# Designing a nanobody against KEOPS subunit Pcc1

The nanobody covers an exposed β-strand edge and the neighbouring helical face of KEOPS complex subunit Pcc1 from Halobacteriales. This surface offers backbone hydrogen bonds beside a hydrophobic patch fringed with charges.

Target sequence: MSRPHAATLVFDYADSTAARLVAASVEQELDDIEGDRTHATLTRSEASIEVRVTADDLTALRAGMNTWFSLVEVAESVAEV

Starting nanobody: QVQLVESGGGLVQAGDSLRVSCAGSGFTFSDLVMGWFRQAPGKEREFVASIPTPRIRLYADSVRGRFTISRDNAESMMYLQMNSLKPEDTAVYYCAAHRAWFRDFFEPEGFAYWGQGTQVTVSS

This is the structural model for those sequences.
């Protein structure tokens, strides 16, 4: 809320089971804070997940978006989706 | 050669909807990260939305919930459905693309291919 830069990643899956598995894996990484200049929230609905990233500046936003994109890719690989 | 051509811009009133389209040619469309940027008079070109694959979409916070990006790889088309338009959405809308090799989904410097733009004007 207080950070002026934000963007949202939306990932669609074949079914709610796939989305739930990916979300569970990603949520474990939410507790692993690597930077103080970004924040992310995850929302799951039916067969989709959304990761909203907020940041202090555009450089931090870019880094955060890339980090979360990569983390979701890893979670997808683990969930075999 | 990658070529991108926008269409569908126009003059609408606040609260209206409009769909802009991007026709692509000269490439395997599915290999590209595609997106929409916009530029209002006197402002920097800003990110609106991108769609690296049909399953993954990114939105600027200012358009989240109002705009929907989509692509049809078989027809080599990308779309931006714009609902609940506001005067501050007035801008030239640009279609842009780069190869999926790069993980740059929202910085204009990361996009190698650009269309000529289509004007969207939202009157109050």
């Amino acid at each position: 809320m207080s950070r002026p830069h934000a963007a949202t990643l939306v990932f669609d899956y074949a079914d709610s089971t796939a989305a739930r598995l990916v979300a569970a894996s990603v949520e474990q990484e939410l507790d692993d804070i690597e930077g103080d200049r970004t924040h992310a929230t995850l929302t799951r609905s039916e067969a989709s997940i959304e990761v909203r990233v907020t940041a202090d500046d555009l450089t931090a936003l870019r880094a955060g978006m890339n980090t979360w994109f990569s983390l979701v890719e890893v979670a997808e690989s683990v969930a075999e989706v | 050669q990658v070529q991108l051509v926008e269409s569908g811009g126009g003059l609408v009133q606040a609260g209206d909807s409009l769909r802009v389209s991007c026709a692509g040619s000269g490439f395997t469309f599915s290999d590209l990260v595609m997106g929409w940027f916009r530029q209002a008079p006197g402002k920097e070109r800003e990110f609106v939305a991108s769609i690296p694959t049909p399953r993954i979409r990114l939105y600027a916070d200012s358009v989240r919930g109002r705009f929907t990006i989509s692509r049809d790889n078989a027809e080599s088309m990308m779309y931006l459905q714009m609902n609940s338009l506001k005067p501050e959405d007035t801008a030239v809308y640009y279609c842009a693309a780069h190869r999926a090799w790069f993980r740059d989904f929202f910085e204009p410097e990361g996009f190698a291919y650009w269309g000529q733009g289509t004007q969207v004007t939202v009157s109050s």

Numbering runs sequentially along each chain, and residues belong to the binder unless marked as the target's. Initially, R55, R57, Y59 and D61 pair with the backbone of target D12, V10, T8 and A6, respectively, while CDR3 lies against the helix.

All structures and binding changes are computed, and none is confirmed by measurement. Each variant is compared with its parent, the best design so far.

## 1. R55K and Y59W

Is the variant with R55K and Y59W better, worse or the same as the parent for binding?

Prediction: Far worse. In the parent's CDR2, R55 rests against target D12 and forms a salt bridge with target E76, while Y59 touches target V10. The variant cannot be placed reliably on the target. Both substitutions look conservative, and neither can be blamed individually.

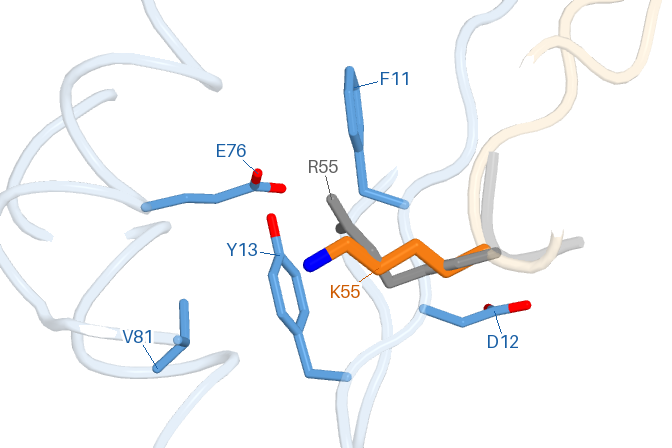
R55K near target F11, D12, Y13, E76 and V81, with the old side chain gray, the new orange and target residues blue. Dashes in these pictures mark polar contacts in a single prediction; the text goes by what most predictions agree on, which may be fewer bonds.

## 2. R55L and F105Y

Is the variant with R55L and F105Y a stronger binder?

Prediction: No, much weaker. Leucine cannot form the salt bridge to target E76, and tyrosine adds a hydroxyl to the CDR3 ring that meets target F69. No convincing bound arrangement emerges, and either substitution could be responsible.

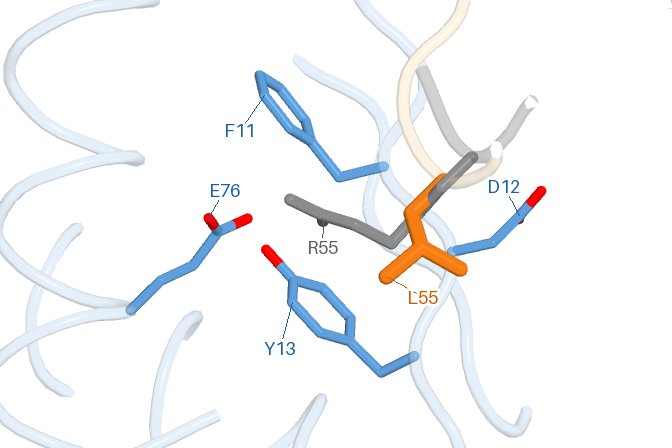
R55L beside target F11, D12, Y13 and E76.

## 3. R55P

Would the R55P variant bind better or worse than the parent?

Prediction: Worse. Proline only grazes the target strand, losing the backbone hydrogen bond to target D12 and the salt bridge to target E76. Lacking both an amide hydrogen and a charge, it probably suits this site poorly. R103 also loses its bonds to target S70 and E73.

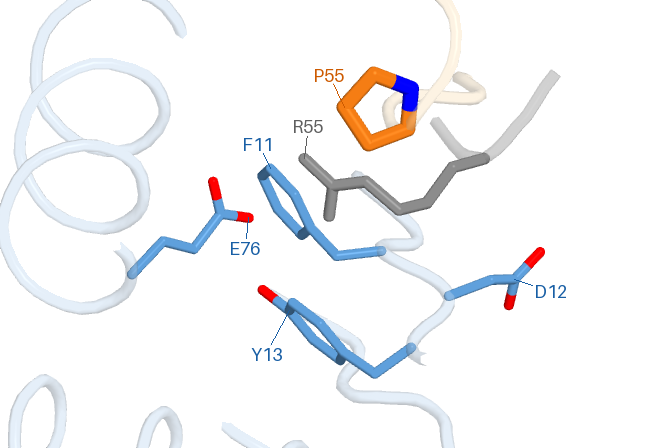
R55P with target F11, D12, Y13 and E76.

## 4. R57S

Could R57S give the binder a tighter hold?

Prediction: Yes, a tighter hold. Serine keeps this CDR2 position's backbone hydrogen bond to target V10, but gives up arginine's packing there and its salt bridge to target D12. These losses do not explain the gain, though they suggest the long side chain is dispensable. R57S is carried forward.

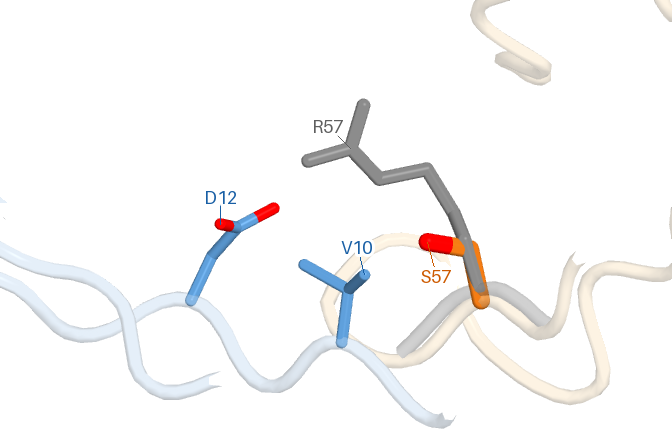
R57S beside target V10 and D12.

## 5. E107T

How would you describe the impact of E107T on binding?

Prediction: Negligible, most likely. In the current parent, E107 in CDR3 lies against target R62 and forms a salt bridge with it. Threonine keeps only the packing, suggesting that this charge pair contributes little. The parent retains E107.

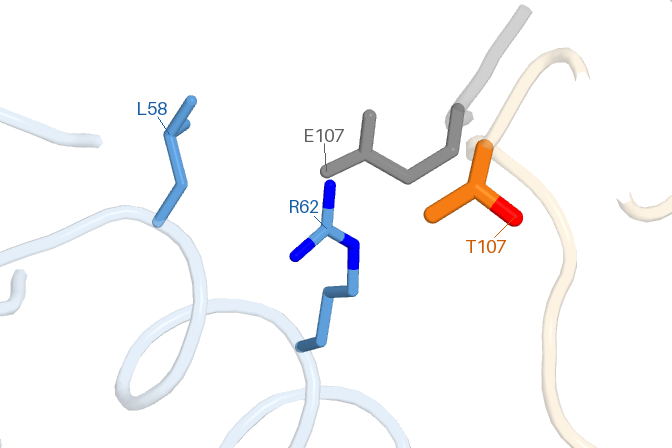
E107T near target L58 and R62.

## 6. R55D

Is the R55D variant better, worse or the same as the parent for binding the target?

Prediction: Far worse. The backbone bond to target D12 survives, but the packing there and the salt bridge to target E76 disappear. Aspartate probably repels these two acidic residues. R103 also loses contact with target F69 and E73.

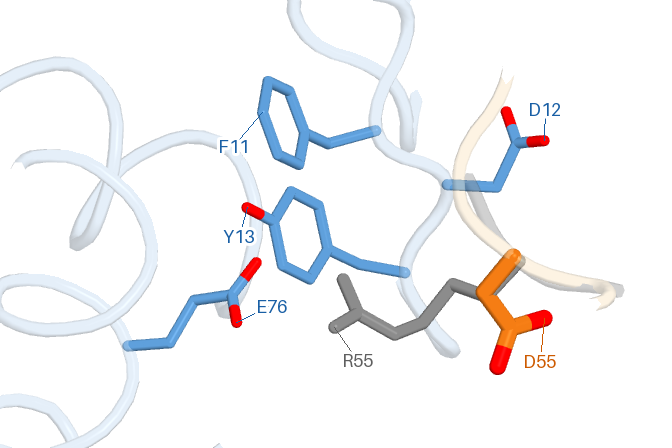
R55D among target F11, D12, Y13 and E76.

## 7. F105K

Is the F105K variant a stronger binder?

Prediction: No, weaker. Lysine still touches target F69, but a flexible, charged chain is probably a poorer partner than an aromatic ring. Its CDR3 neighbours suffer too: R103 loses target F69 and E73, and F106 loses target L61.

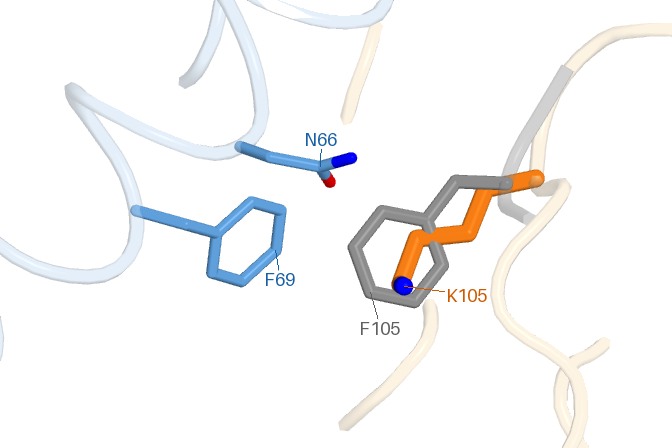
F105K beside target N66 and F69.

## 8. R55K and S57L

Would the variant with R55K and S57L bind better or worse than the parent?

Prediction: Much worse. The parent bonds to the backbone of target D12 and V10 through these positions, whereas the variant has no dependable placement. Both variants containing R55K fare badly, hinting that positive charge alone is insufficient, but neither isolates that substitution.

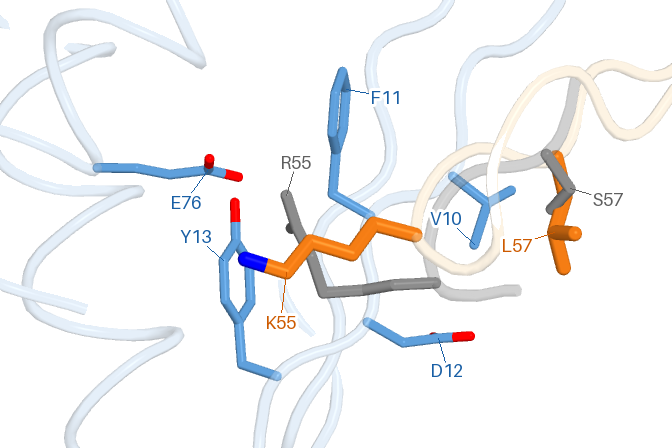
R55K and S57L with target V10, F11, D12, Y13 and E76.

## 9. R55Y

Could R55Y tighten the binder's hold?

Prediction: No, the hold loosens. Tyrosine preserves the backbone bond to target D12 but loses the packing there and the salt bridge to target E76. D61 regains a backbone bond to target A6 that the current parent lacks, yet this apparently cannot offset the loss of arginine.

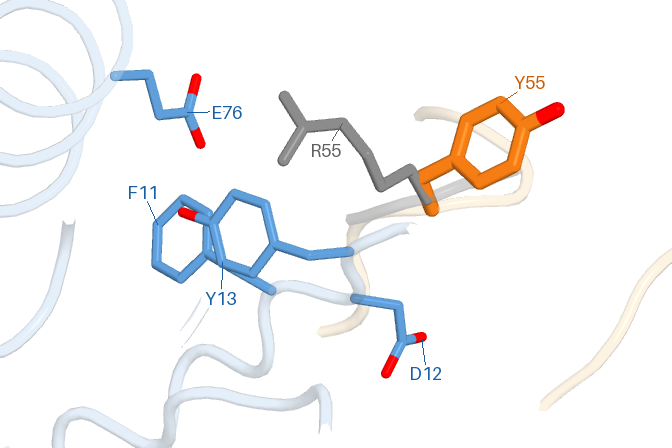
R55Y near target F11, D12, Y13 and E76.

## 10. E107W

What impact would E107W have on binding?

Prediction: Positive, most likely. Tryptophan gives up the salt bridge to target R62 but still lies against that residue and also reaches target L58. Since threonine makes little difference, the added hydrophobic contact plausibly explains the gain. Elsewhere, D61 recovers its backbone bond to target A6, while F106 loses target L61. E107W joins the parent.

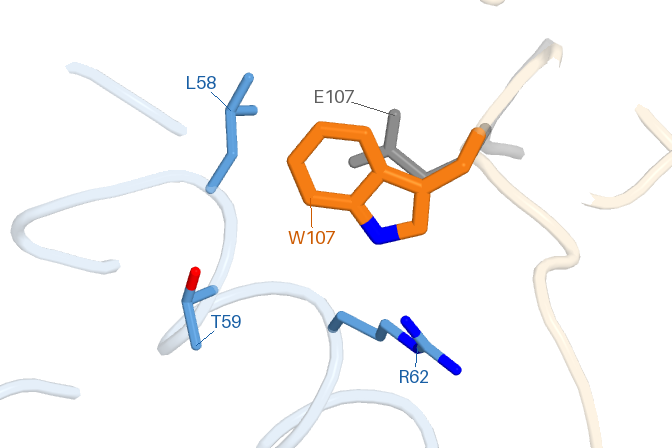
E107W beside target L58, T59 and R62.

## 11. F102R

Is the F102R variant better, worse or the same for binding?

Prediction: About the same. Neither phenylalanine nor arginine makes a lasting target contact from this CDR3 position, which probably explains why such different chemistry matters so little. The parent keeps F102.

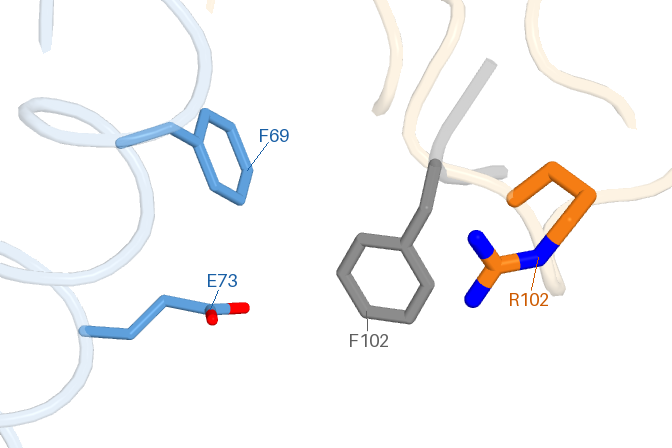
F102R with target F69 and E73.

## 12. L58M and F106I

Do L58M and F106I together make a stronger binder?

Prediction: Yes, stronger. In CDR2, methionine keeps leucine's contacts with target L9 and M65 and extends to target F69. In CDR3, isoleucine keeps phenylalanine's contacts with target R62 and M65 and adds target L61.

P52 now meets target F69, while target N66 gains packing from F105 and a backbone hydrogen bond from R103. The hydrophobic surfaces seem to fit more closely, though neither substitution can be credited alone. Both are carried forward.

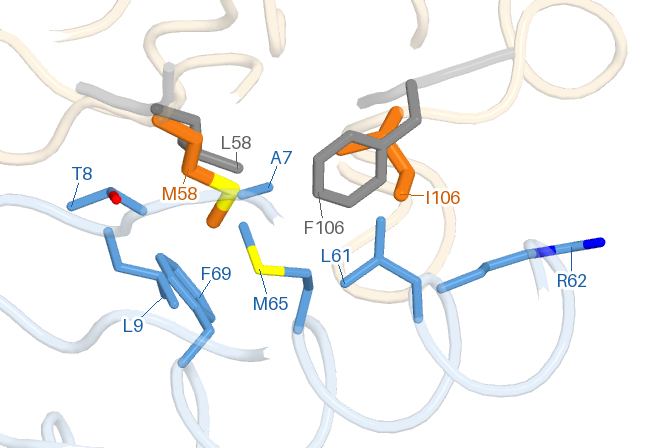
L58M and F106I among target L9, L61, R62, M65 and F69.

## 13. R103L

Would the R103L variant bind the target better or worse than the parent?

Prediction: Worse. Leucine retains the backbone bond to target N66 and adds packing there, while W107 gains target L61. However, F105 loses target N66 and I106 loses target R62, suggesting that the loop shifts at a net cost.

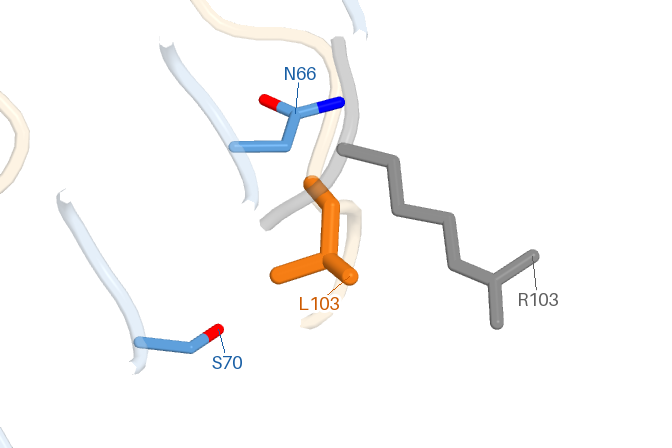
R103L near target N66 and S70.

## 14. M58E

Could M58E give the binder a tighter hold?

Prediction: No, a far looser one. M58 sits against target L9, M65 and F69, and with glutamate no credible complex emerges. Burying a negative charge among these nonpolar side chains is probably too costly.

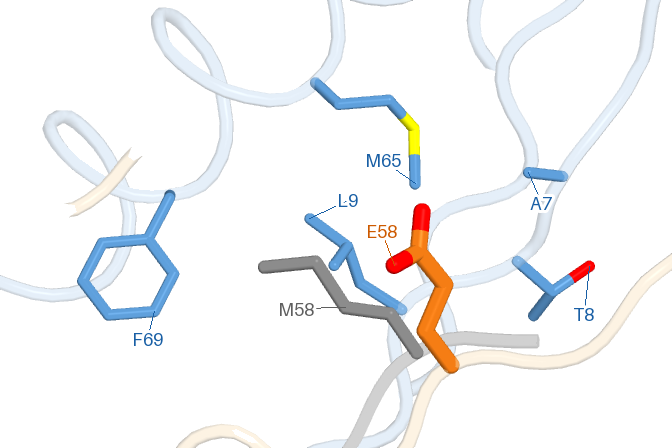
M58E with target L9, M65 and F69.

## 15. M58F and D104N

How would M58F and D104N together affect binding?

Prediction: Very negatively, most likely. Phenylalanine touches the same target residues as methionine, while asparagine in CDR3 loses the salt bridge between D104 and target R62. D61 loses its backbone bond to target A6, and F105 and I106 lose target N66 and R62, respectively. The rigid ring, the missing charge or both could be responsible.

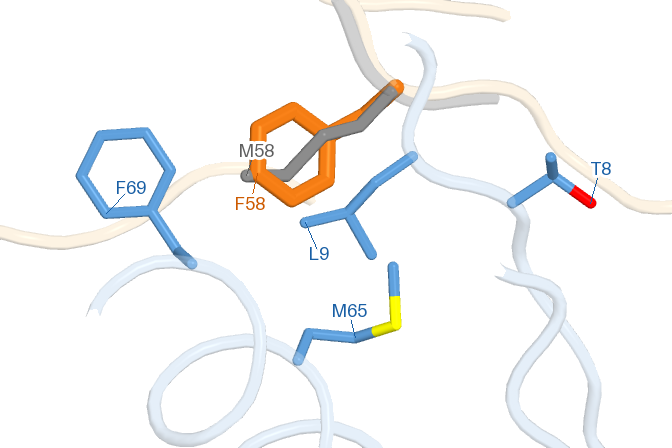
M58F beside target T8, L9, M65 and F69.

## 16. Y59V and R103Y

With Y59V and R103Y, is binding better, worse or the same?

Prediction: Worse. The smaller valine keeps the backbone bond to target T8 but no longer reaches target V10. Y103 merely brushes target N66, losing the backbone bond, and F105 also loses that partner. Both loops give up contacts, so the cause remains unresolved.

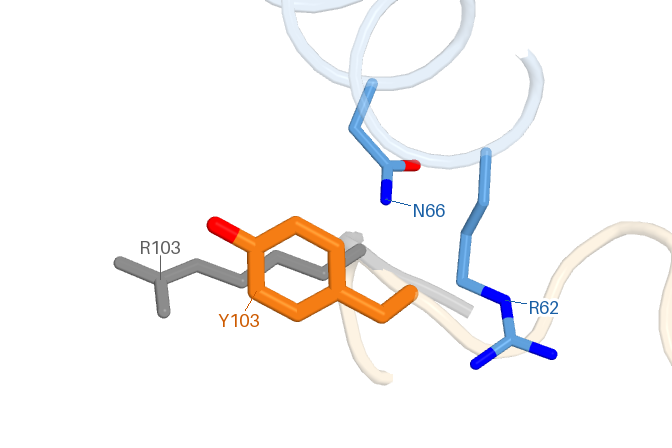
R103Y near target R62 and N66.

## What this target wants from a binder

The best design carries R57S, L58M, F106I and E107W. It has a confidently modelled interface and is predicted to bind far better than the starting nanobody.

Final sequence: QVQLVESGGGLVQAGDSLRVSCAGSGFTFSDLVMGWFRQAPGKEREFVASIPTPRISMYADSVRGRFTISRDNAESMMYLQMNSLKPEDTAVYYCAAHRAWFRDFIWPEGFAYWGQGTQVTVSS

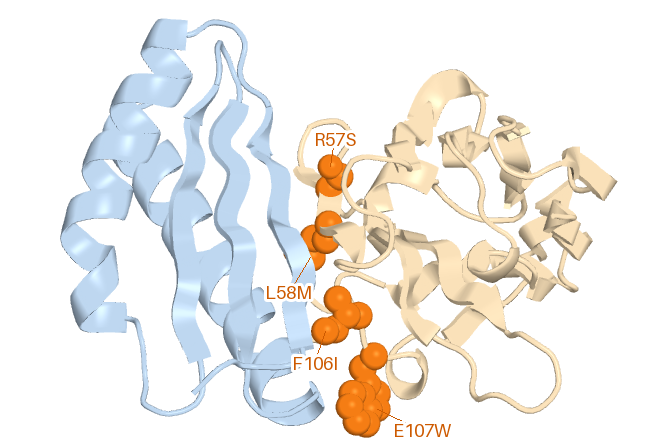
The final complex, with the target pale blue, the binder pale orange and the substituted side chains as orange spheres.

Along the target strand, the predictions favor backbone pairing through binder positions 55, 57, 59 and 61. Arginine is preferred at 55, near target D12 and E76, and small serine beats arginine at 57. Y59 covers target V10, while framework D61 and R64 form salt bridges with target R52 and E50.

Across the helical face, they favor hydrophobic side chains: I56 and aromatic F105 against target F69, flexible M58 together with branched I106 around target M65, and large W107 reaching target L58. R103 and D104 supply polar contacts to target N66 and R62.

The predictions argue against replacing R55, especially with an acid, introducing charge at 58 or 105, or exchanging R103 for leucine.